Substitutions in a minibinder for the nitrite reductase small subunit

The starting design is a 65-residue minibinder that lays its third strand along a strand of the target, the small subunit of nitrite reductase (NAD(P)H) from Actinomycetes. All structures and binding outcomes here are computed predictions, not measurements.

Target sequence: MTVRPFDDGVRSADTGGGPIGLRWETVCPLDRLLPERGAAALLATGSEAVQVALFRMADGAVHAIGNVDPFSGAAVLSRGIVGDRDGVPTVASPVYKQVFNLVTGECLDDPSTRVPVFPVRVADGRLQVGLP

Starting design: GIPPLPSELFPKNYTFEEAIKRLRKTFTIKSIEEEKDGDYTIKYLEIEDKDGNEFDIILNKREEN

Here is the predicted structure of the unmutated complex.
Amino acid sequence: MTVRPFDDGVRSADTGGGPIGLRWETVCPLDRLLPERGAAALLATGSEAVQVALFRMADGAVHAIGNVDPFSGAAVLSRGIVGDRDGVPTVASPVYKQVFNLVTGECLDDPSTRVPVFPVRVADGRLQVGLP
Amino acid sequence: GIPPLPSELFPKNYTFEEAIKRLRKTFTIKSIEEEKDGDYTIKYLEIEDKDGNEFDIILNKREEN
């Protein structure tokens, strides 16, 4: 899939790819992340740092998205309300209450808007996020 | 309203002290805990906004080897 860059909701994370796109950065031991409570992580990317909102779901799945709410411009998504809509994990922004799909980054209330989604994995009990 | 975390980008070699200084402009930091994990130094911050809501922030840096 060829994805056009646009805002922080674009798949620009996959444009760092070519043959070598993704760096796995350790965030923390997984047990430091409480279920159904968000945390914001400030992670390094090349010459800069990015704010990543992290969510551990009740079933143990972990999701990572950009922390900026595209409707307000405020870096607040880690403070949102985690939920589920028909089996899809979600977070509702605390500002205007738009709901984002944690798997795809798509806003359920406005499908033309999405947030960046970062790959996550657990290795040796550590949560890691894939950064471009 | 709900105060945002600072949205400014930091240089790769940002210091924990500068990040904490920026957070203190808006939030109360209730606790800081530090952990080393392999090449990483990780700080766990429990912060509180002006309305008393508590939030978790993780700062990490990879040490060069």

Binder Asp56 and Ile58 pair with the backbone of target Ala40 and Leu42. The binder's N-terminal loop rests against target Ala74, Ala75 and Arg79, while acidic residues on its first strand meet target Arg32 and Arg126. Each step alters the current lead, the best design so far.

Step 1 makes Leu9Ala and Ile57Val. Leu9, in the binder's first helix, rests on target Glu48, and Ile57, in its third strand, grazes target Ala40. Would this variant be preferred over the starting design?

Prediction: Yes, it is expected to bind better and becomes the current lead. Ala9 has no lasting contact and Val57 still only grazes target Ala40, so the contacts do not explain the gain.

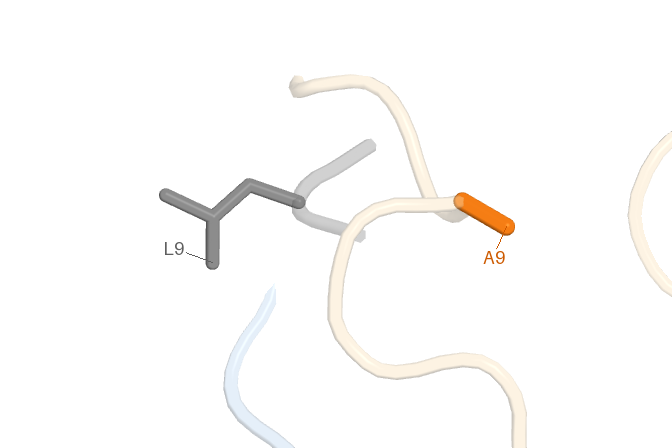
Leu9Ala, with the old binder overlaid on the new pose, the old side chain gray and the new orange; target residues, blue in other close-ups, are too distant to appear. In every panel, a dashed line is a polar contact in that particular model; some don't hold up in repeat predictions, and the text doesn't count them.

Step 2 makes Asp49Glu and Arg62Trp in the binder's second and third strands. Asp49 forms a salt bridge with target Arg79, and Arg62 with target Glu25. Is modelled binding tighter, looser or the same?

Prediction: Looser. Glu49 keeps its bridge, but Trp62 finds no stable partner. Losing the charge pair with target Glu25 is a likely cause, though neither substitution is tested alone.

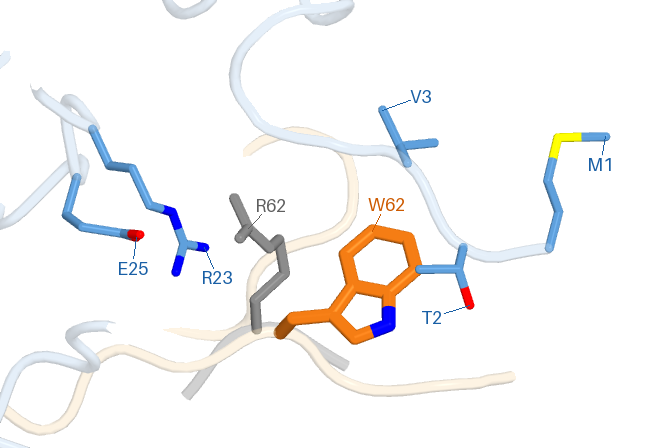
Arg62Trp, with target Arg23 and Glu25.

Step 3 makes Pro4Tyr and Lys12Thr, both in binder loops. Pro4 lies against target Ala74 and Ala75, and Lys12 against target Ser47 and Glu48. Is this variant expected to bind worse?

Prediction: Yes, worse. Thr12 keeps the same neighbours, but Tyr4 moves to target Ala40 and binder Ile2 leaves target Arg79. Proline's rigid ring may help seat this loop.

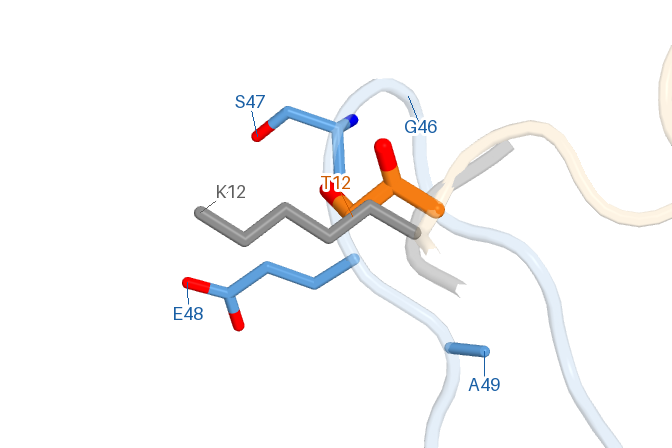
Lys12Thr, with target Gly46, Ser47, Glu48 and Ala49.

Step 4 makes Glu33Trp in the binder's first strand, replacing a salt-bridge partner of target Arg32. Does predicted binding improve?

Prediction: No, it worsens. Trp33 leans on target Arg32 without pairing with its charge, and binder Tyr40 loses its hydrogen bond to the target Thr26 backbone. The bulky ring may shift the sheet.

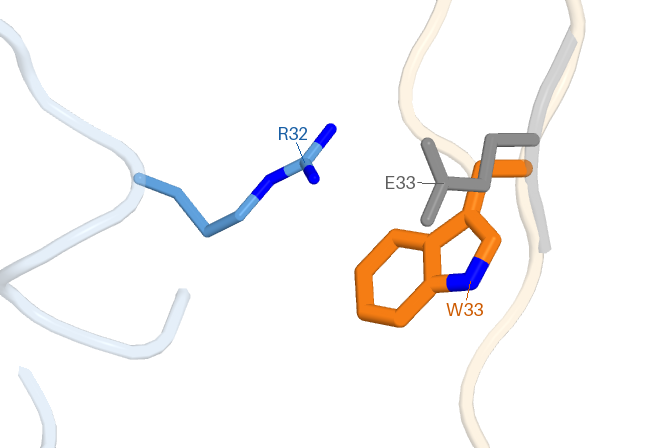
Glu33Trp, with target Arg32.

Step 5 makes Asn60Ser in the binder's third strand. Asn60 hydrogen-bonds to the backbone of target Thr26, Val27 and Leu42, and touches target Leu43. What is the call: keep, cut or indifferent?

Prediction: Keep; computed binding improves, and this becomes the current lead. Ser60 retains the bonds to target Thr26 and Leu42 and now nestles against target Val27. A smaller polar side chain probably fits better between the chains.

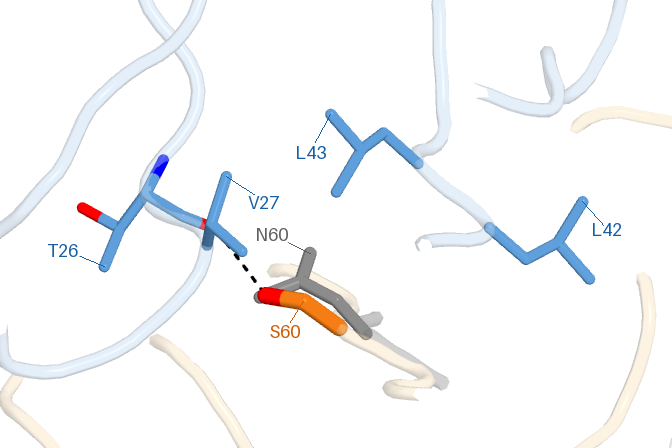
Asn60Ser, with target Thr26, Val27, Leu42 and Leu43.

Step 6 makes Pro11Thr and Phe16Asp in the binder's first and second helices. Pro11 brushes target Ser47, Glu48 and Ala49, while Phe16 has no lasting contact. True or false: this costs some predicted binding.

Prediction: False; it gains, and both substitutions join the current lead. Neither new residue engages the target much, but binder Asn13 and Tyr14 now form backbone hydrogen bonds with target Ser47, and Tyr14 reaches target Ala44. Binder Phe10 gives up its backbone bond to target Ala49. Removing proline may let the loop resettle, although Asp16 could also contribute.

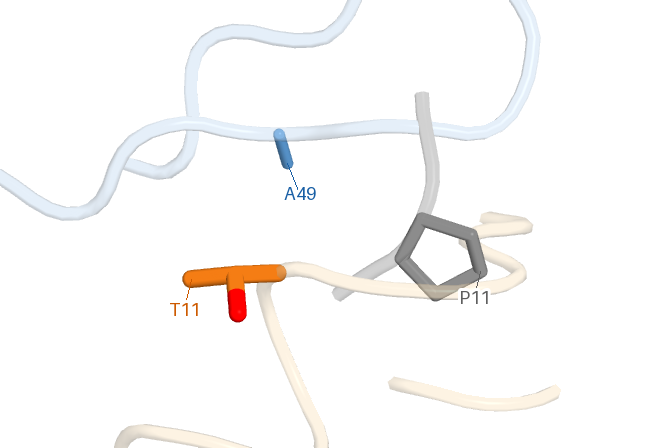
Pro11Thr, with target Ala49 and the old binder overlaid on the new pose.

Step 7 makes Tyr14Met in that binder loop. Besides bonding to target Ser47, Tyr14 covers target Leu42, Ala44, Glu48 and Ala49. Would this variant be preferred over the current lead?

Prediction: No, the lead is expected to bind better. Met14 holds no contact, and binder Asn13 also loses its bond to target Ser47. A flexible chain apparently cannot replace the broad ring.

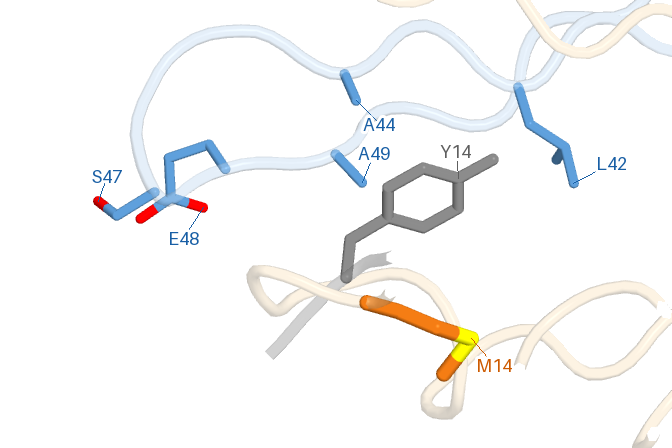
Tyr14Met, with target Leu42, Ala44, Ser47, Glu48 and Ala49.

Step 8 makes Asn13Thr and Arg62Asn. Binder Asn13 bonds to the target Ser47 backbone; binder Arg62 bridges to target Glu25, touches target Thr45 and pairs with the target Ala44 backbone. Is modelled binding tighter, looser or the same?

Prediction: Looser. Asn62 makes only a hydrogen bond to target Glu25, and the loop's backbone bonds to target Ser47 disappear. Either loss could be responsible.

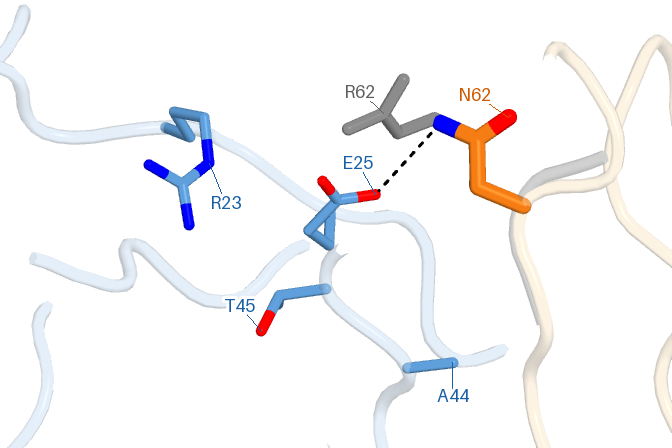
Arg62Asn, with target Arg23, Glu25, Ala44 and Thr45.

Step 9 makes Ile42Val and Ile58Tyr in the binder's second and third strands. Ile42 touches target Cys28, and Ile58 sits against target Val27 and Ala41. Is this variant expected to bind worse?

Prediction: Yes, worse. Val42 only skims target Val27. Tyr58 keeps the strand pairing and reaches target Cys28, Arg32, Ala39 and Leu54, but both it and binder Ser60 lose their packing with target Val27. The ring may be too large here, despite its new contacts.

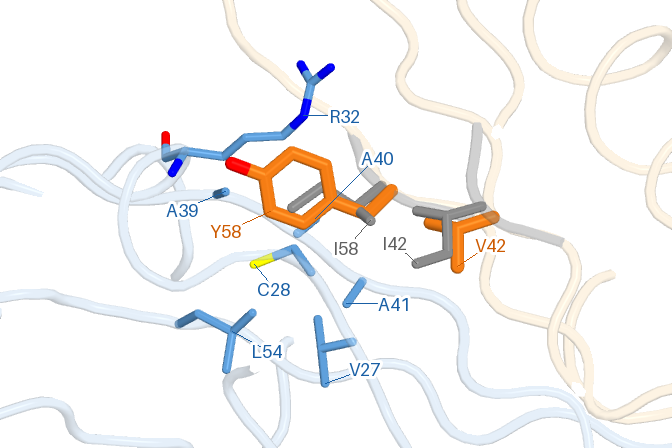
Ile58Tyr and Ile42Val, with target Val27, Cys28, Arg32, Ala39, Ala41 and Leu54.

Step 10 makes Pro4Ile and Glu35Val. Binder Pro4 rests on target Ala74 and Ala75, and Glu35, in the binder's first strand, bridges to target Arg32. Does predicted binding improve?

Prediction: No, it worsens. Ile4 bonds to the target Ala75 backbone and touches target Arg79, but binder Ile2 and Pro3 give up contacts, and Val35 has no partner. Both the disturbed loop and the missing bridge are plausible causes.

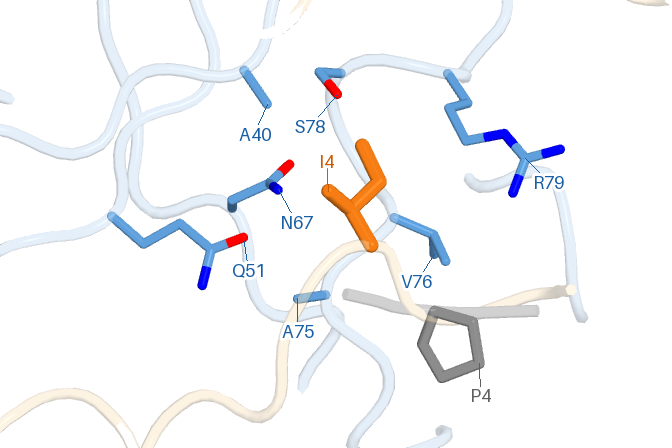
Pro4Ile, with target Gln51, Ala75, Val76 and Arg79.

Step 11 makes Asp56Gln in the binder's third strand. Asp56 bridges to target Arg37 and pairs with the target Ala40 backbone. Keep, cut or indifferent?

Prediction: Indifferent; computed binding is about level, and the lead retains Asp56. Gln56 loses the bridge but preserves the backbone bond, suggesting that this charge is dispensable.

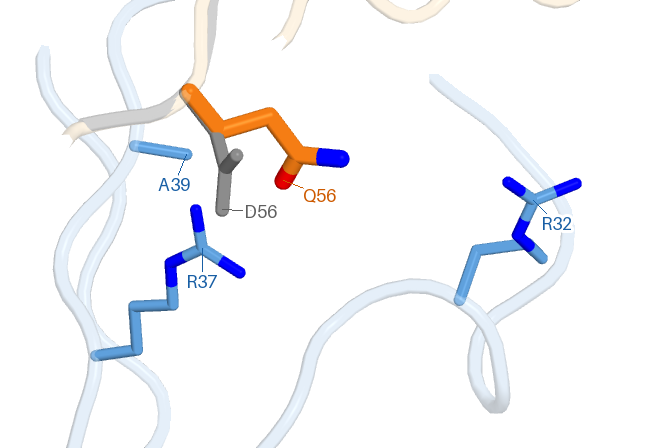
Asp56Gln, with target Arg32, Arg37 and Ala39.

Step 12 makes Tyr40Gln in the binder's second strand. Tyr40 lies across target Glu25 and Thr26 and hydrogen-bonds to both. True or false: this costs some predicted binding.

Prediction: True, and the loss is large. Gln40 keeps both partners, yet binder Asn13 and Tyr14 lose their bonds to target Ser47. The local contacts do not explain such a drop; the ring may steady the binder's overall placement.

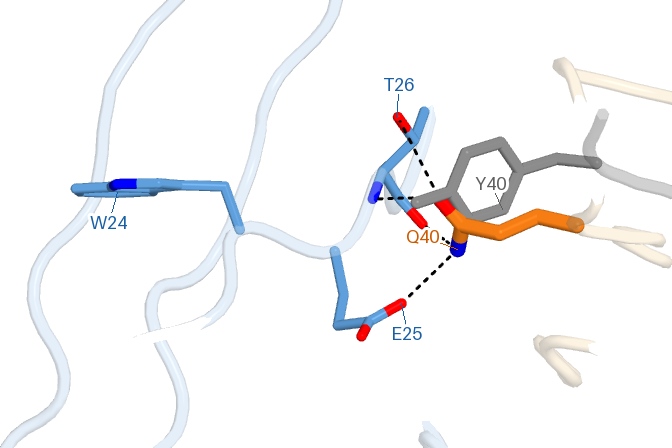
Tyr40Gln, with target Trp24, Glu25 and Thr26.

Step 13 makes Phe55Tyr and Ser60Phe in the binder's third strand. Phe55 leans on target Arg79, while Ser60 sits by target Thr26 and Val27 and pairs with target Leu42 and Ala44. Would this variant be preferred over the current lead?

Prediction: No, the lead is expected to bind far better. The variant cannot be placed reliably on the target, so its contacts are unknown. Crowding by Phe60 is a reasonable guess, though Tyr55 cannot be excluded.

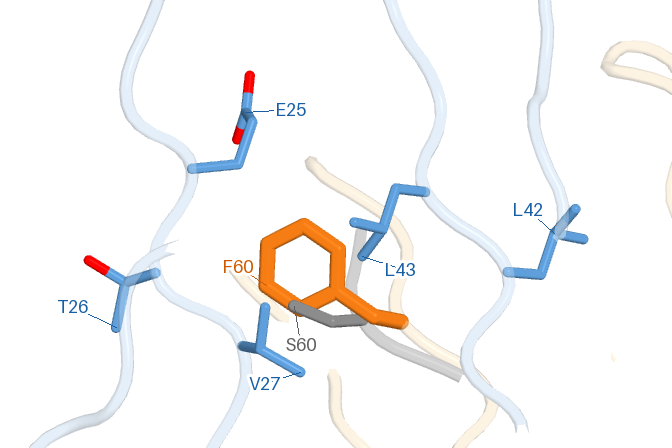
Ser60Phe, with target Glu25, Thr26, Val27, Leu42 and Leu43.

Step 14 makes Ser7Asp and Tyr14Lys. Ser7, in the binder's first helix, lightly touches target Gln51, Val68 and Ala75; binder Tyr14 covers the patch around target Leu42 and Ala49. Is modelled binding tighter, looser or the same?

Prediction: Looser. Asp7 remains peripheral, and Lys14 makes no stable contact. As with methionine, the missing ring is the likely cause.

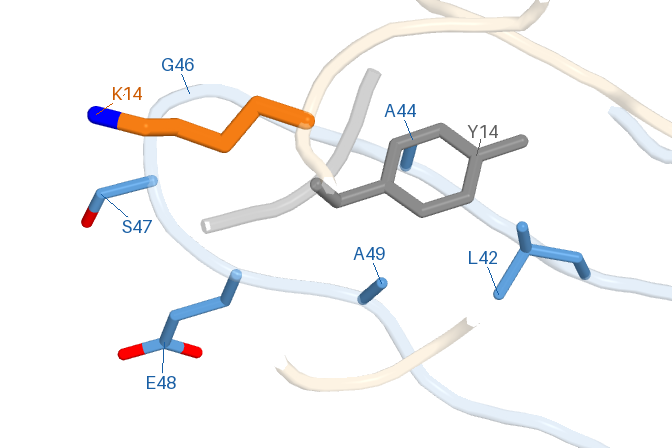
Tyr14Lys, with target Leu42, Ala44, Ser47, Glu48 and Ala49.

Step 15 makes Tyr14Arg and Phe55Leu. Binder Tyr14 occupies that same patch, and binder Phe55 lies against target Arg79. Is this variant expected to bind worse?

Prediction: Yes, worse. Leu55 still meets target Arg79, but Arg14 touches only target Ser47, and the loop's backbone bonds there are gone. This again points to position 14, without isolating it.

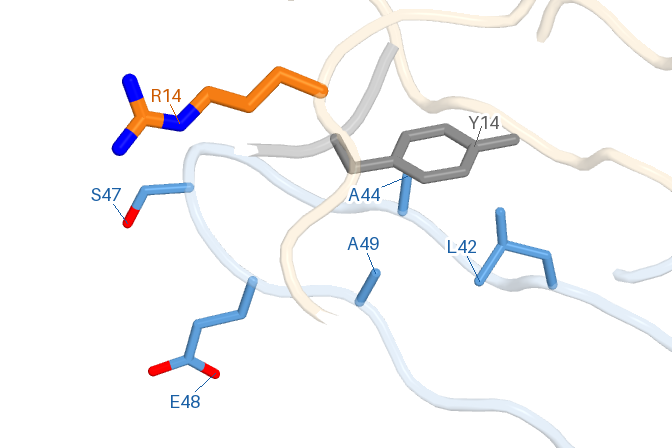
Tyr14Arg, with target Leu42, Ala44, Ser47, Glu48 and Ala49.

Step 16 makes Phe10Glu in the binder's first helix, where Phe10 presses against target Leu42. Does predicted binding improve?

Prediction: No, it worsens. Glu10 finds no partner, and although binder Leu5 reaches target Leu42, the N-terminal loop sheds contacts with target Ala74, Arg79 and Pro94. A charged group probably suits this nonpolar spot poorly.

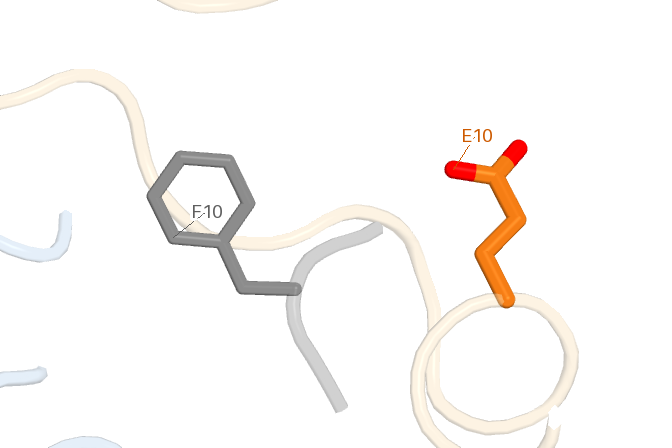
Phe10Glu, with the old binder overlaid on the new pose and no target residue near enough to draw.

Step 17 makes Phe10Lys and Leu59Val. Binder Phe10 and Leu59, the latter in the third strand, both touch target Leu42. Keep, cut or indifferent?

Prediction: Cut; computed binding worsens. Val59 keeps its contact, but Lys10 turns to form a salt bridge with target Glu48, and binder Tyr14 loses its hold on target Leu42 and Ser47. The new bridge seemingly cannot repay the lost hydrophobic packing.

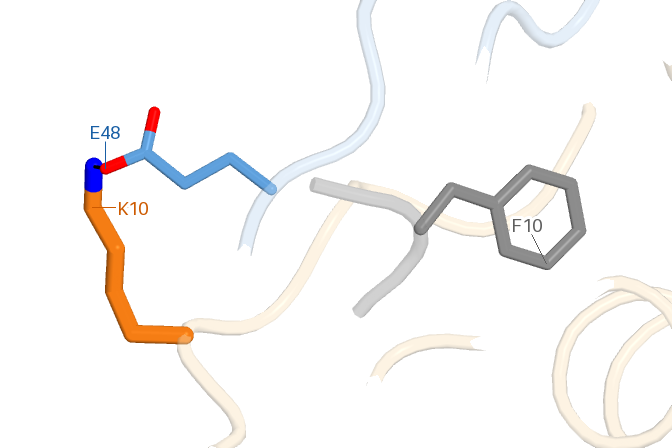
Phe10Lys, with target Glu48 and the old binder overlaid on the new pose.

Step 18 makes Glu33Thr, at the binder's first-strand salt bridge with target Arg32. True or false: this costs some predicted binding.

Prediction: False; it is roughly retained, and the lead stays unchanged. Thr33 has no lasting target contact, so the bridge appears optional. Tryptophan's earlier penalty therefore more likely reflects bulk than lost charge.

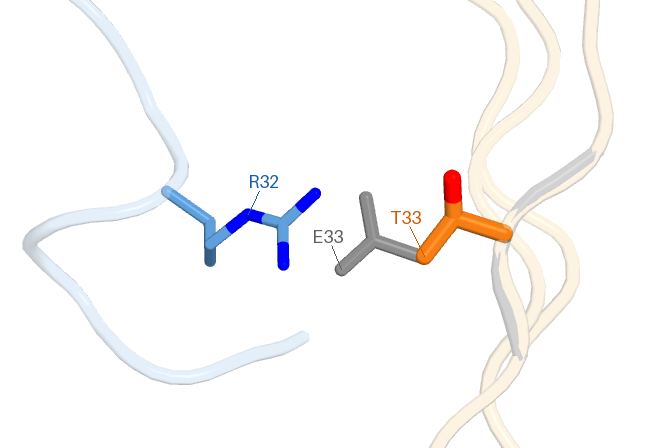
Glu33Thr, with target Arg32.

Step 19 makes Pro3Lys and Ser60Lys. The backbone of Pro3, in the binder's N-terminal loop, bonds to target Arg79, and binder Ser60 tucks against target Thr26 and Val27. Would this variant be preferred over the current lead?

Prediction: No, the lead is expected to bind far better. Lys3 preserves its backbone bond. Lys60 gains a bridge to target Glu25 but leaves target Val27, and binder Asn13 and Tyr14 lose their bonds to target Ser47. A long side chain at position 60 may distort the fit, though it is not tested alone.

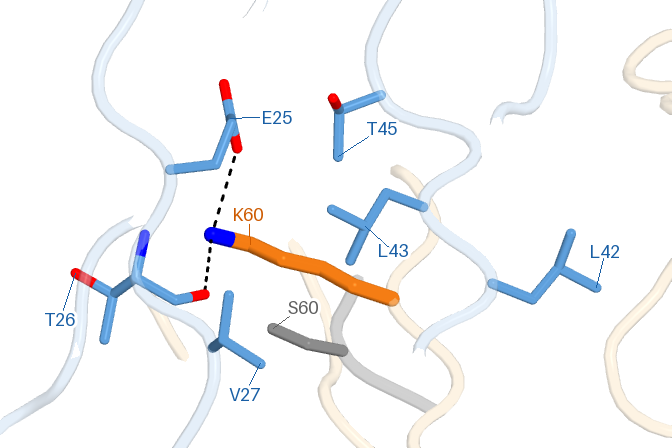
Ser60Lys, with target Glu25, Thr26, Val27, Leu42 and Thr45.

The best design is the lead from step 6, carrying Leu9Ala, Pro11Thr, Phe16Asp, Ile57Val and Asn60Ser. It is predicted to bind far better than the starting design, with a confidently modelled interface.

Final design: GIPPLPSEAFTKNYTDEEAIKRLRKTFTIKSIEEEKDGDYTIKYLEIEDKDGNEFDVILSKREEN

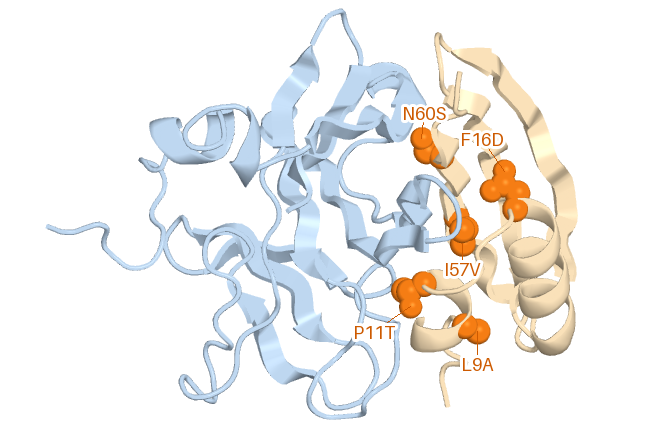
The final complex, with the target pale blue, the binder pale orange and the side chains that differ from the start as orange spheres.

The predictions favor a binder whose third strand pairs with the backbone of target Ala40, Leu42 and Ala44, with a small polar residue at binder position 60 and probably a compact hydrophobic one at 58. They favor aromatic rings around that strand: Tyr40 over target Glu25 and Thr26, Phe10 on target Leu42, and Tyr14 on the adjoining patch, where its loop bonds to target Ser47. Binder Pro4 and Arg62 also look worth keeping, although that evidence comes from paired substitutions.

The salt bridges from binder positions 33 and 56 can each be given up with little predicted cost. The changes to avoid are added bulk at 33 and probably at 58 and 60, and the replacement of rings at 10, 14 or 40 with flexible or charged side chains, even when these offer a new hydrogen bond or salt bridge.